# Antibody Fv design against a cupin domain-containing protein

The target was a cupin domain-containing protein from Alphaproteobacteria: MFVALALAAAQTAVPADLDAVVAAPRNHVVLLENDEVRVLQVTVAPGETEAIHEHRWPSVIHIQSWQPAEDVRYAVRNGRMVELSRTALPAGAPPPAIWSPREEPHAITNKGSAPFRLFRVELKRPPR

The starting Fv, numbered sequentially along each chain, was: VH: EVKLVESGGDLVKPGGSLKLSCAASGFTFSDHYMSWVRQTPDKRLEWVATITPDGDRKYYPDSVKGRFTISRDNAKNTLYLQMSSLKSEDTAMYYCARGSQINFRTLDYWGQGTTVTVSS VL: DIELTQSPSSLTVTAGEKVTMSCKSSQSLDSADGTIKMLTWYQQKPGQPPKLLIYWASTRYSGVPDRFTGSGSGRDFTLTISSVQAEDLAVYYCQNALTVVLTFGAGTKLELK

The predicted pose of the binder on its target:
Amino acid sequence: MFVALALAAAQTAVPADLDAVVAAPRNHVVLLENDEVRVLQVTVAPGETEAIHEHRWPSVIHIQSWQPAEDVRYAVRNGRMVELSRTALPAGAPPPAIWSPREEPHAITNKGSAPFRLFRVELKRPPR
Amino acid sequence: EVKLVESGGDLVKPGGSLKLSCAASGFTFSDHYMSWVRQTPDKRLEWVATITPDGDRKYYPDSVKGRFTISRDNAKNTLYLQMSSLKSEDTAMYYCARGSQINFRTLDYWGQGTTVTVSS
Amino acid sequence: DIELTQSPSSLTVTAGEKVTMSCKSSQSLDSADGTIKMLTWYQQKPGQPPKLLIYWASTRYSGVPDRFTGSGSGRDFTLTISSVQAEDLAVYYCQNALTVVLTFGAGTKLELK
């Protein structure tokens, strides 16, 4: 049962557009975009929490700088953002390149003392 | 060659309606965010509306929200601005502008504009 | 909304002189790590639409002469023309490229003596 919904529902209004470059523009800077890909410089400063955003395309991610971080996932319910989960990211750095599927709304908090940085290459064409 | 050609500007009375068009050619229209920006008689630039490539999302400043509607027809390579409840402060040159693929908020090509005058 | 204040409102100079103009933002336009500055400059010559001049505060758009230099970060930005030419007669506008709500400065008008 999702009884914890009441804890999150009162805290966050739903942004009009959850696309990463609209909802969290300081953290998601477009470096290149065409009809096939969108390349983002993603940065979360020490102690910063991103605004809630989603990633509507699968991506190849290149890790530039890894930090201790917390990933909070959300759903939209009755016009409000409701926390679904809260996960500490692994302490050790992941492989330098990873695959990410589409991501439901989330926000990263950088718990470290240096920037959390990655490139995200979003792939706009669906698999066949 | 990139071309953006606005049309439909006219003299209208306060409270009136008008629909502007912008014909696009020379690029893949459906890959770009598109915006309307107006220039008032005092030469200030004021953003009016932005629409996503697929038309799914539309953005407006408070000054026109509820009165103006941006739309696009990607099959016809045409951008539109439906204006209603027009006011004297809506008098301006209206530009159609293309969002850059590097940053859609940077407008890398502008049309020549079409003039809207709202006067009694 | 992000407010942009341009100064001066107008400049009159002799051809060949160096010109500097300012754009100040009510909020920082930096990316989270400060490496990208999301300010855009446009040039508008008399009787013409605006044209893109500089993006990311300092990157010249294709075809823009290297006498145009954008600089600055945070809230404070500068456009410099190292040796003004007659064809540089225009109004120069800065624009917030950080938020989906686009805002422009009031412009700096450049005139030649």

Binding was never measured; all structures and effects described here are computed predictions.

## Contacts of the VH loops and CDR-L1

Variant 1 combined VH p.Asp31Tyr, VH p.Tyr59Arg and VL p.Ala32Glu. VH Asp31 lay against the target's like-charged Asp35, and VH Tyr59 hydrogen-bonded to target Asp17. VL Ala32 shared a backbone hydrogen bond with target Arg26, resting against Asn27 and Thr43. The predicted result was a large loss for binding. No reliable complex emerged, leaving the cause unresolved, and the starting design remained the template.

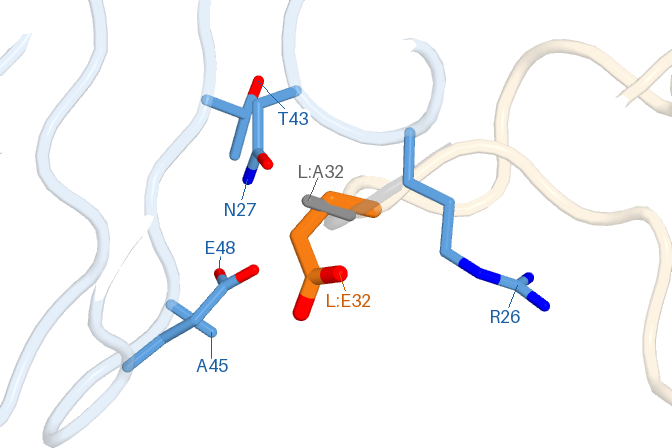
VL p.Ala32Glu near target Arg26, Asn27 and Thr43, with the old side chain gray, the new one orange and target residues blue. The close-ups each come from a single predicted structure, whose polar contacts are dashed; a bond that most other predictions lack is treated as absent in the text.

Variant 2 carried VL p.Ser28Phe, p.Asp33Gln and p.Thr35Asn. VL Ser28 made a backbone hydrogen bond to target Arg26. VL Asp33 touched target Thr43 and formed a salt bridge with Arg117, which VL Thr35 grazed. Modelled binding declined. VL Phe28 only brushed Arg26, VL Gln33 met Arg117 without a charge to pair with it, and VL Asn35 made no lasting contact. The lost polar bonds probably mattered.

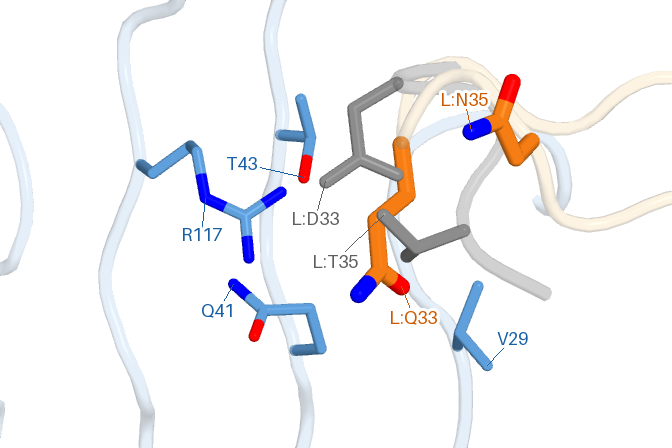
VL p.Asp33Gln and p.Thr35Asn near target Thr43 and Arg117.

Variant 3 introduced VH p.Arg105Phe, VL p.Gln27Glu and VL p.Asp30Trp. VH Arg105 hydrogen-bonded to the backbone of target Val21. VL Gln27 skimmed target Arg26, to which VL Asp30 made a backbone hydrogen bond. Much weaker binding was computed, with no dependable placement of the Fv. Phenylalanine lacks arginine's side-chain hydrogen-bond donors, one possible cause.

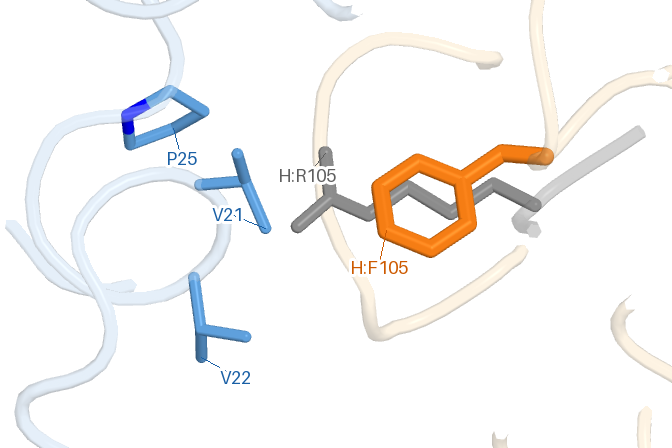
VH p.Arg105Phe near target Val21, Val22 and Pro25.

Variant 4 paired VH p.Arg105Gly with VL p.Asp33Tyr, replacing the residues bonded to target Val21 and Arg117, respectively. The prediction was a heavy loss for binding. The pose was uncertain, but glycine has no side chain to reach Val21, and neutral tyrosine cannot form a salt bridge.

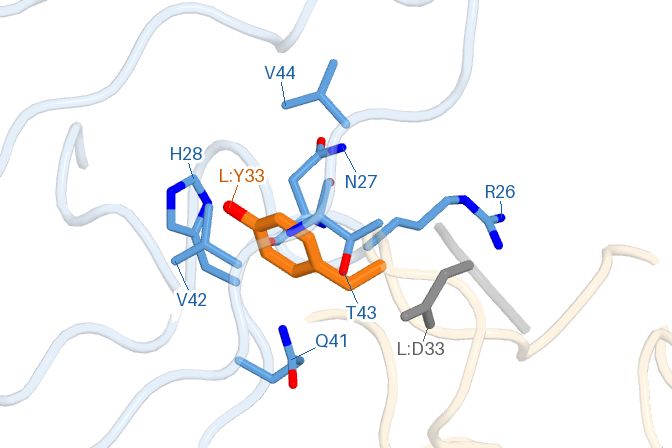
VL p.Asp33Tyr overlaid on the template's pose, near target Asn27, Gln41 and Thr43.

Variant 5 made the substitutions VH p.Tyr33Val and VL p.Ile36Leu. VH Tyr33 lightly touched target Asp19 and Arg56, while VL Ile36 rested on target Val29. Predicted binding fell sharply. No trustworthy complex was obtained, and the modest original contacts did not explain so large an effect.

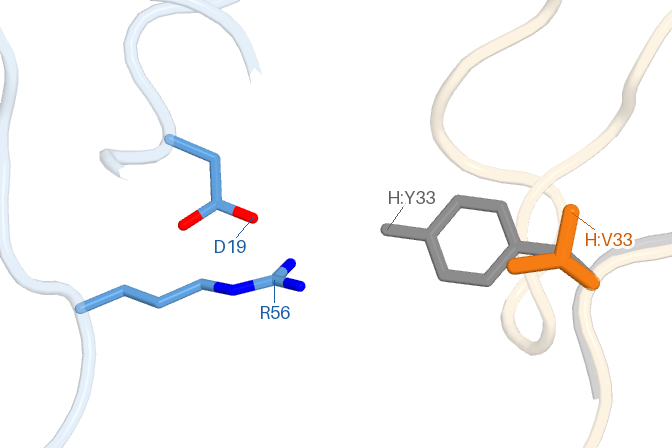
VH p.Tyr33Val overlaid on the template's pose, near target Asp19 and Arg56.

## Around target Glu33, Asn34 and Asp35

Variant 6 combined VH p.Tyr59Arg, VH p.Gln101His and VL p.Gln27Glu. VH Tyr59 bonded to target Asp17, and VL Gln27 grazed target Arg26. VH Gln101 lay against target Glu33 and Asn34, sharing a backbone hydrogen bond with Glu33. Computed binding was far weaker, without a settled pose. Placing opposite charges near Asp17 and Arg26 was apparently not enough, although the histidine could also have been responsible.

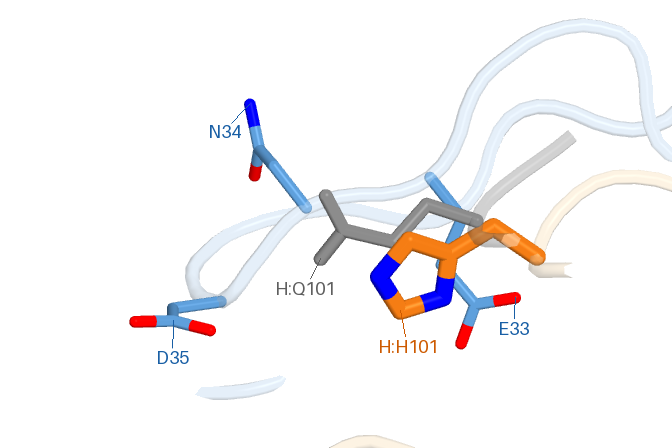
VH p.Gln101His near target Glu33, Asn34 and Asp35.

Variant 7 carried VH p.Asp31Lys, at the contact with target Asp35, and VL p.Ala32Asn, where alanine nestled against target Arg26, Asn27 and Thr43. A large loss for binding was predicted. The complex could not be placed reliably. Lysine would have complemented Asp35 in charge, but either larger side chain may have fitted poorly.

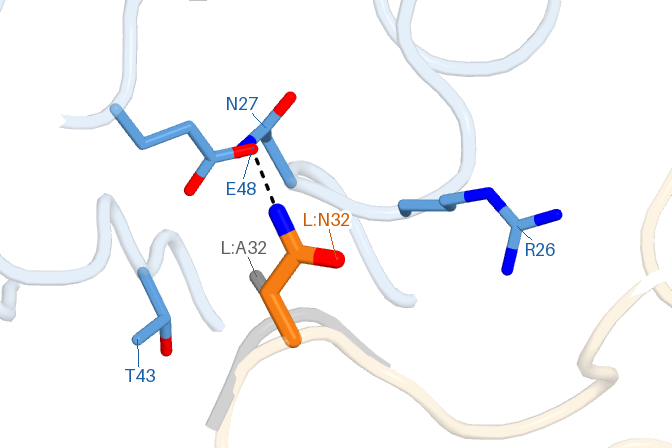
VL p.Ala32Asn near target Arg26, Asn27 and Thr43.

Variant 8 introduced VH p.Pro53Leu and p.Gln101Ser. VH Pro53 had no persistent target contact, whereas VH Gln101 touched target Glu33 and Asn34. Modelled binding improved, and this variant became the template. VH Leu53 now lay across target Glu33, Asn34 and Asp35, while VH Ser101 kept the backbone bond to Glu33. Leucine plausibly added contact surface as serine freed space, though their contributions were not separated.

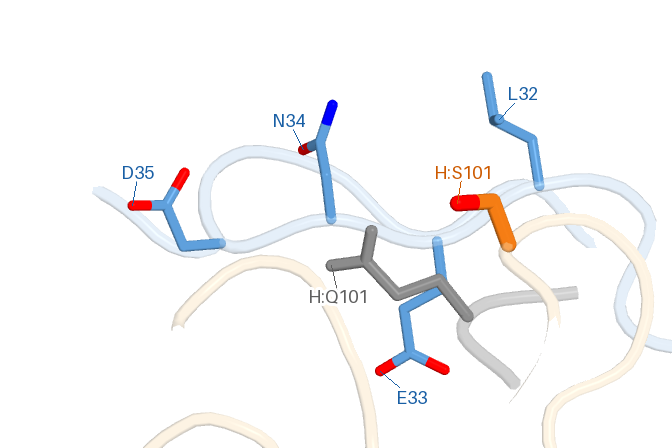
VH p.Gln101Ser near target Leu32, Glu33, Asn34 and Asp35.

Variant 9 paired VH p.Asp31Leu with VL p.Ser31Asp. In the new template, VH Asp31 touched target Asn34 and hydrogen-bonded to the backbone of Asp35, despite their like charges. VL Ser31 brushed target Arg26 and Val29. Weaker binding was computed. VH Leu31 touched Asn34 and Asp35 without the hydrogen bond, VL Asp31 leaned on Val29, and VH Phe104 lost contact with target Val21 and Val30. These losses probably outweighed any relief of charge repulsion.

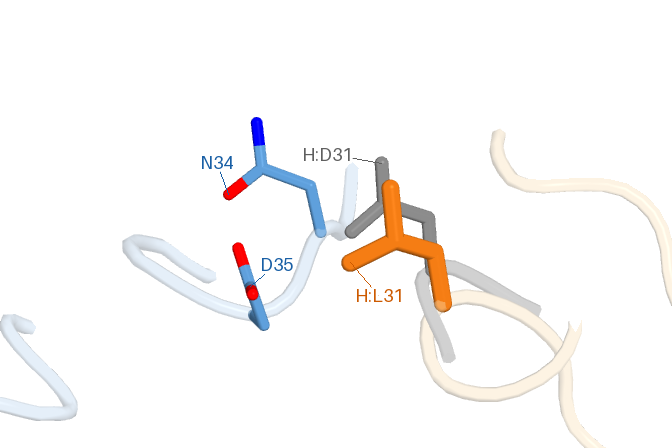
VH p.Asp31Leu near target Asn34 and Asp35.

Variant 10 carried VH p.Leu53Trp and p.Tyr59Leu. VH Leu53 covered target Glu33 to Asp35, while VH Tyr59 bonded to target Asp17 and touched Val22. This was a major predicted loss for binding, with no credible pose. Tryptophan may have been too bulky, and leucine lacked tyrosine's hydrogen-bonding hydroxyl.

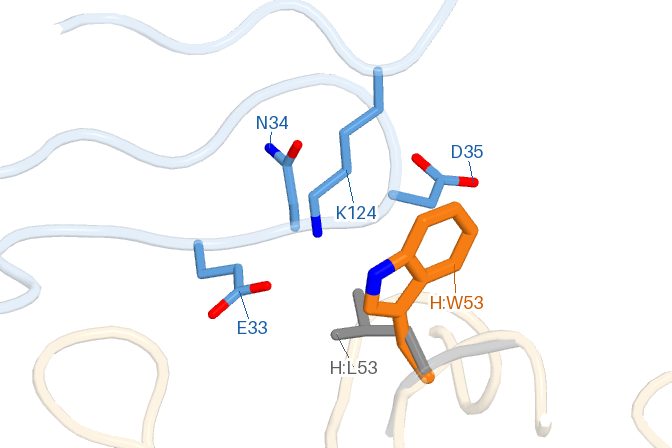
VH p.Leu53Trp overlaid on the template's pose, near target Glu33, Asn34, Asp35 and Lys124.

Variant 11 combined VH p.Asp31Asn, VH p.Ile102Thr and VL p.Met38Leu. VH Asp31 bonded to the backbone of target Asp35, VH Ile102 skimmed target Val30, Leu31 and Leu32, and VL Met38 rested on target Val29. Predicted binding improved, and all three substitutions passed into the template. Each new residue kept its predecessor's contacts, although VH Tyr59 sat less snugly against target Asp17. Asparagine preserved the hydrogen bond without repelling Asp35, a likely but not isolated source of the gain.

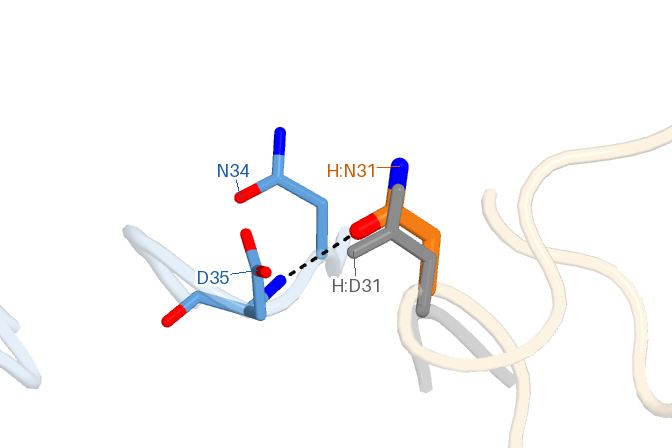
VH p.Asp31Asn near target Asn34 and Asp35.

## Around target Val21, Val29 and Val30

Variant 12 introduced VH p.Leu53Asp, VH p.Phe104Tyr and VL p.Asp33Asn. VH Leu53 touched target Glu33 and Asn34, VH Phe104 lay on target Val21 and Val30, and VL Asp33 paired with target Arg117. Much weaker binding was computed, and the pose was unreliable. Possible causes were an acid beside Glu33, a hydroxyl among the valines, and removal of the charge needed for the salt bridge.

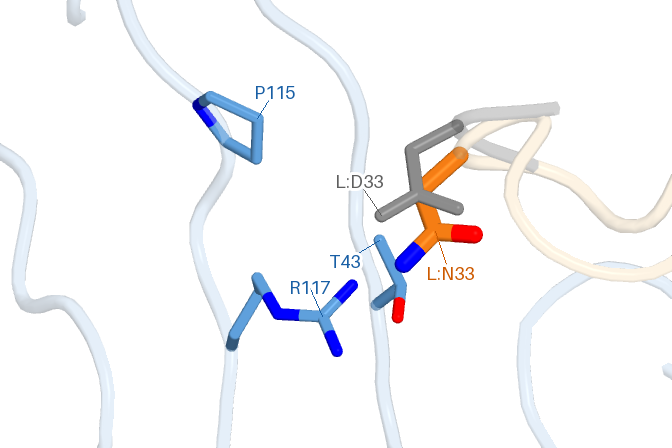
VL p.Asp33Asn overlaid on the template's pose, near target Thr43, Pro115 and Arg117.

Variant 13 carried VH p.Ser101Leu and p.Arg105Lys, replacing residues that hydrogen-bonded to the backbones of target Glu33 and Val21, respectively. The model indicated a large loss for binding. VH Leu101 kept its bond, but VH Lys105 merely grazed target Val21 and Pro25. VH Leu53 lost contact with Glu33, and VH Phe104 with Val21 and Val30. Positive charge alone seemed unable to replace arginine's geometry, and leucine may have crowded its neighbors.

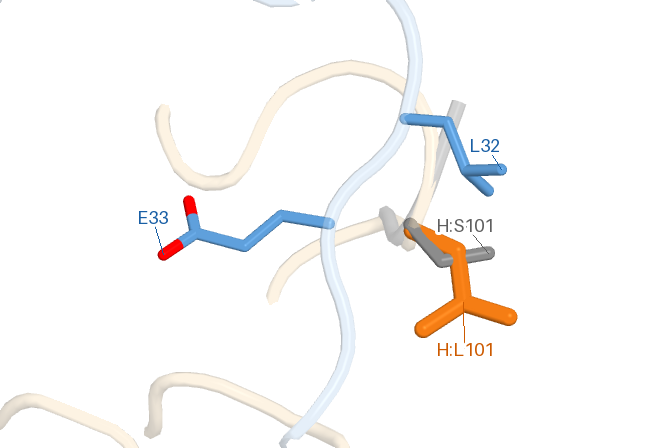
VH p.Ser101Leu near target Leu32 and Glu33.

Variant 14 paired VL p.Ile36Met with VL p.Val100Leu, where the old residues rested on target Val29 and Val22, respectively. Modelled binding declined. Both contacts persisted, VL Met36 also reached target Leu31, and VH Tyr59 settled back against target Asp17. However, VL Trp56 lost Leu31, and VH Phe104 lost Val21 and Val30. The longer side chains may have gained contact at the expense of these aromatic residues.

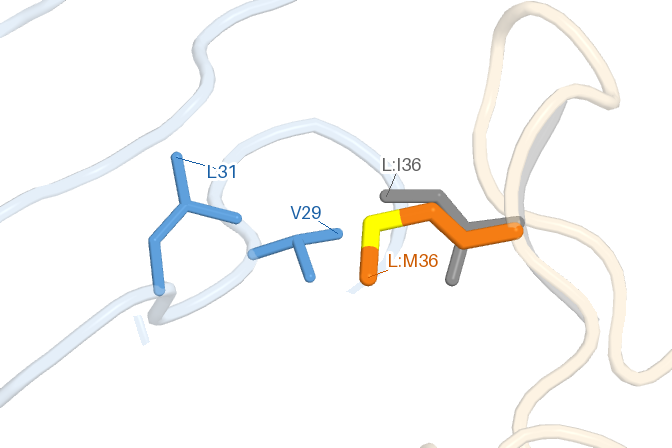
VL p.Ile36Met near target Val29 and Leu31.

Variant 15 combined VH p.Leu53Phe, at the contact with target Glu33 and Asn34, and VL p.Leu38Arg, at the contact with target Val29. Computed binding was far weaker, with no convincing complex. The aromatic ring may have been too large, or arginine's charge unsuited to the nonpolar valine.

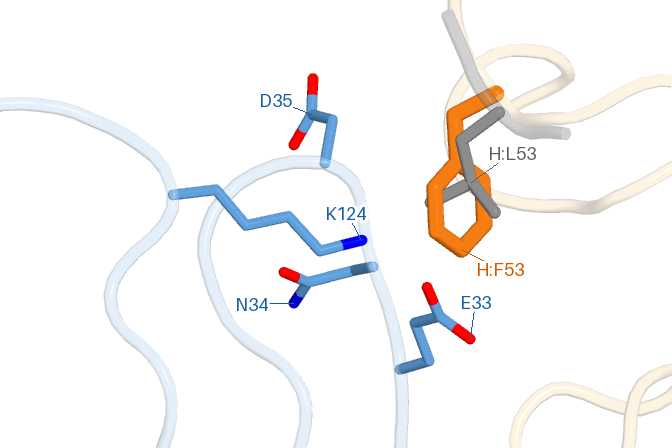
VH p.Leu53Phe overlaid beside target Glu33, Asn34, Asp35 and Lys124.

## The whole interface

The best design was variant 11, carrying VH p.Asp31Asn, p.Pro53Leu, p.Gln101Ser and p.Ile102Thr with VL p.Met38Leu. It had a confidently modelled interface and much better predicted binding than the starting Fv.

Its sequence was: VH: EVKLVESGGDLVKPGGSLKLSCAASGFTFSNHYMSWVRQTPDKRLEWVATITLDGDRKYYPDSVKGRFTISRDNAKNTLYLQMSSLKSEDTAMYYCARGSSTNFRTLDYWGQGTTVTVSS VL: DIELTQSPSSLTVTAGEKVTMSCKSSQSLDSADGTIKLLTWYQQKPGQPPKLLIYWASTRYSGVPDRFTGSGSGRDFTLTISSVQAEDLAVYYCQNALTVVLTFGAGTKLELK

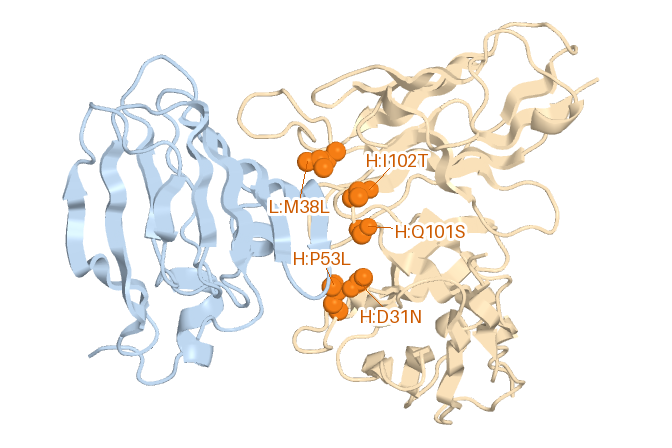
The final complex, with the target pale blue, the binder pale orange and side chains that differ from the start shown as orange spheres.

Because substitutions were always made together, the preferences at individual positions remain inferences. Along target Glu33 to Asp35, the predictions favored a neutral hydrogen-bonding asparagine at VH 31, a medium-sized leucine at VH 53 and a small serine at VH 101.

Elsewhere, they favored keeping the polar anchors: VH Arg105 to the target's Val21 backbone, VH Tyr59 and Arg57 to target Asp17, VH Asp56 to target Arg56, and VL Asp33 to target Arg117. Target Arg26 was held through backbone hydrogen bonds involving VL Ser28, Asp30 and the compact Ala32.

The target's nonpolar surface suited closely fitted hydrophobic residues: VH Phe104 on Val21 and Val30, VL Ile36 and Leu38 on Val29, VL Trp56 on Leu31, VL Leu98 on Pro25, and VL Val100 on Val22. The predictions argued against aromatic or acidic residues at VH 53, larger residues at VL 32, a charge at VL 38, and substitutions that removed the polar anchors or drew VH Phe104 away from its valines.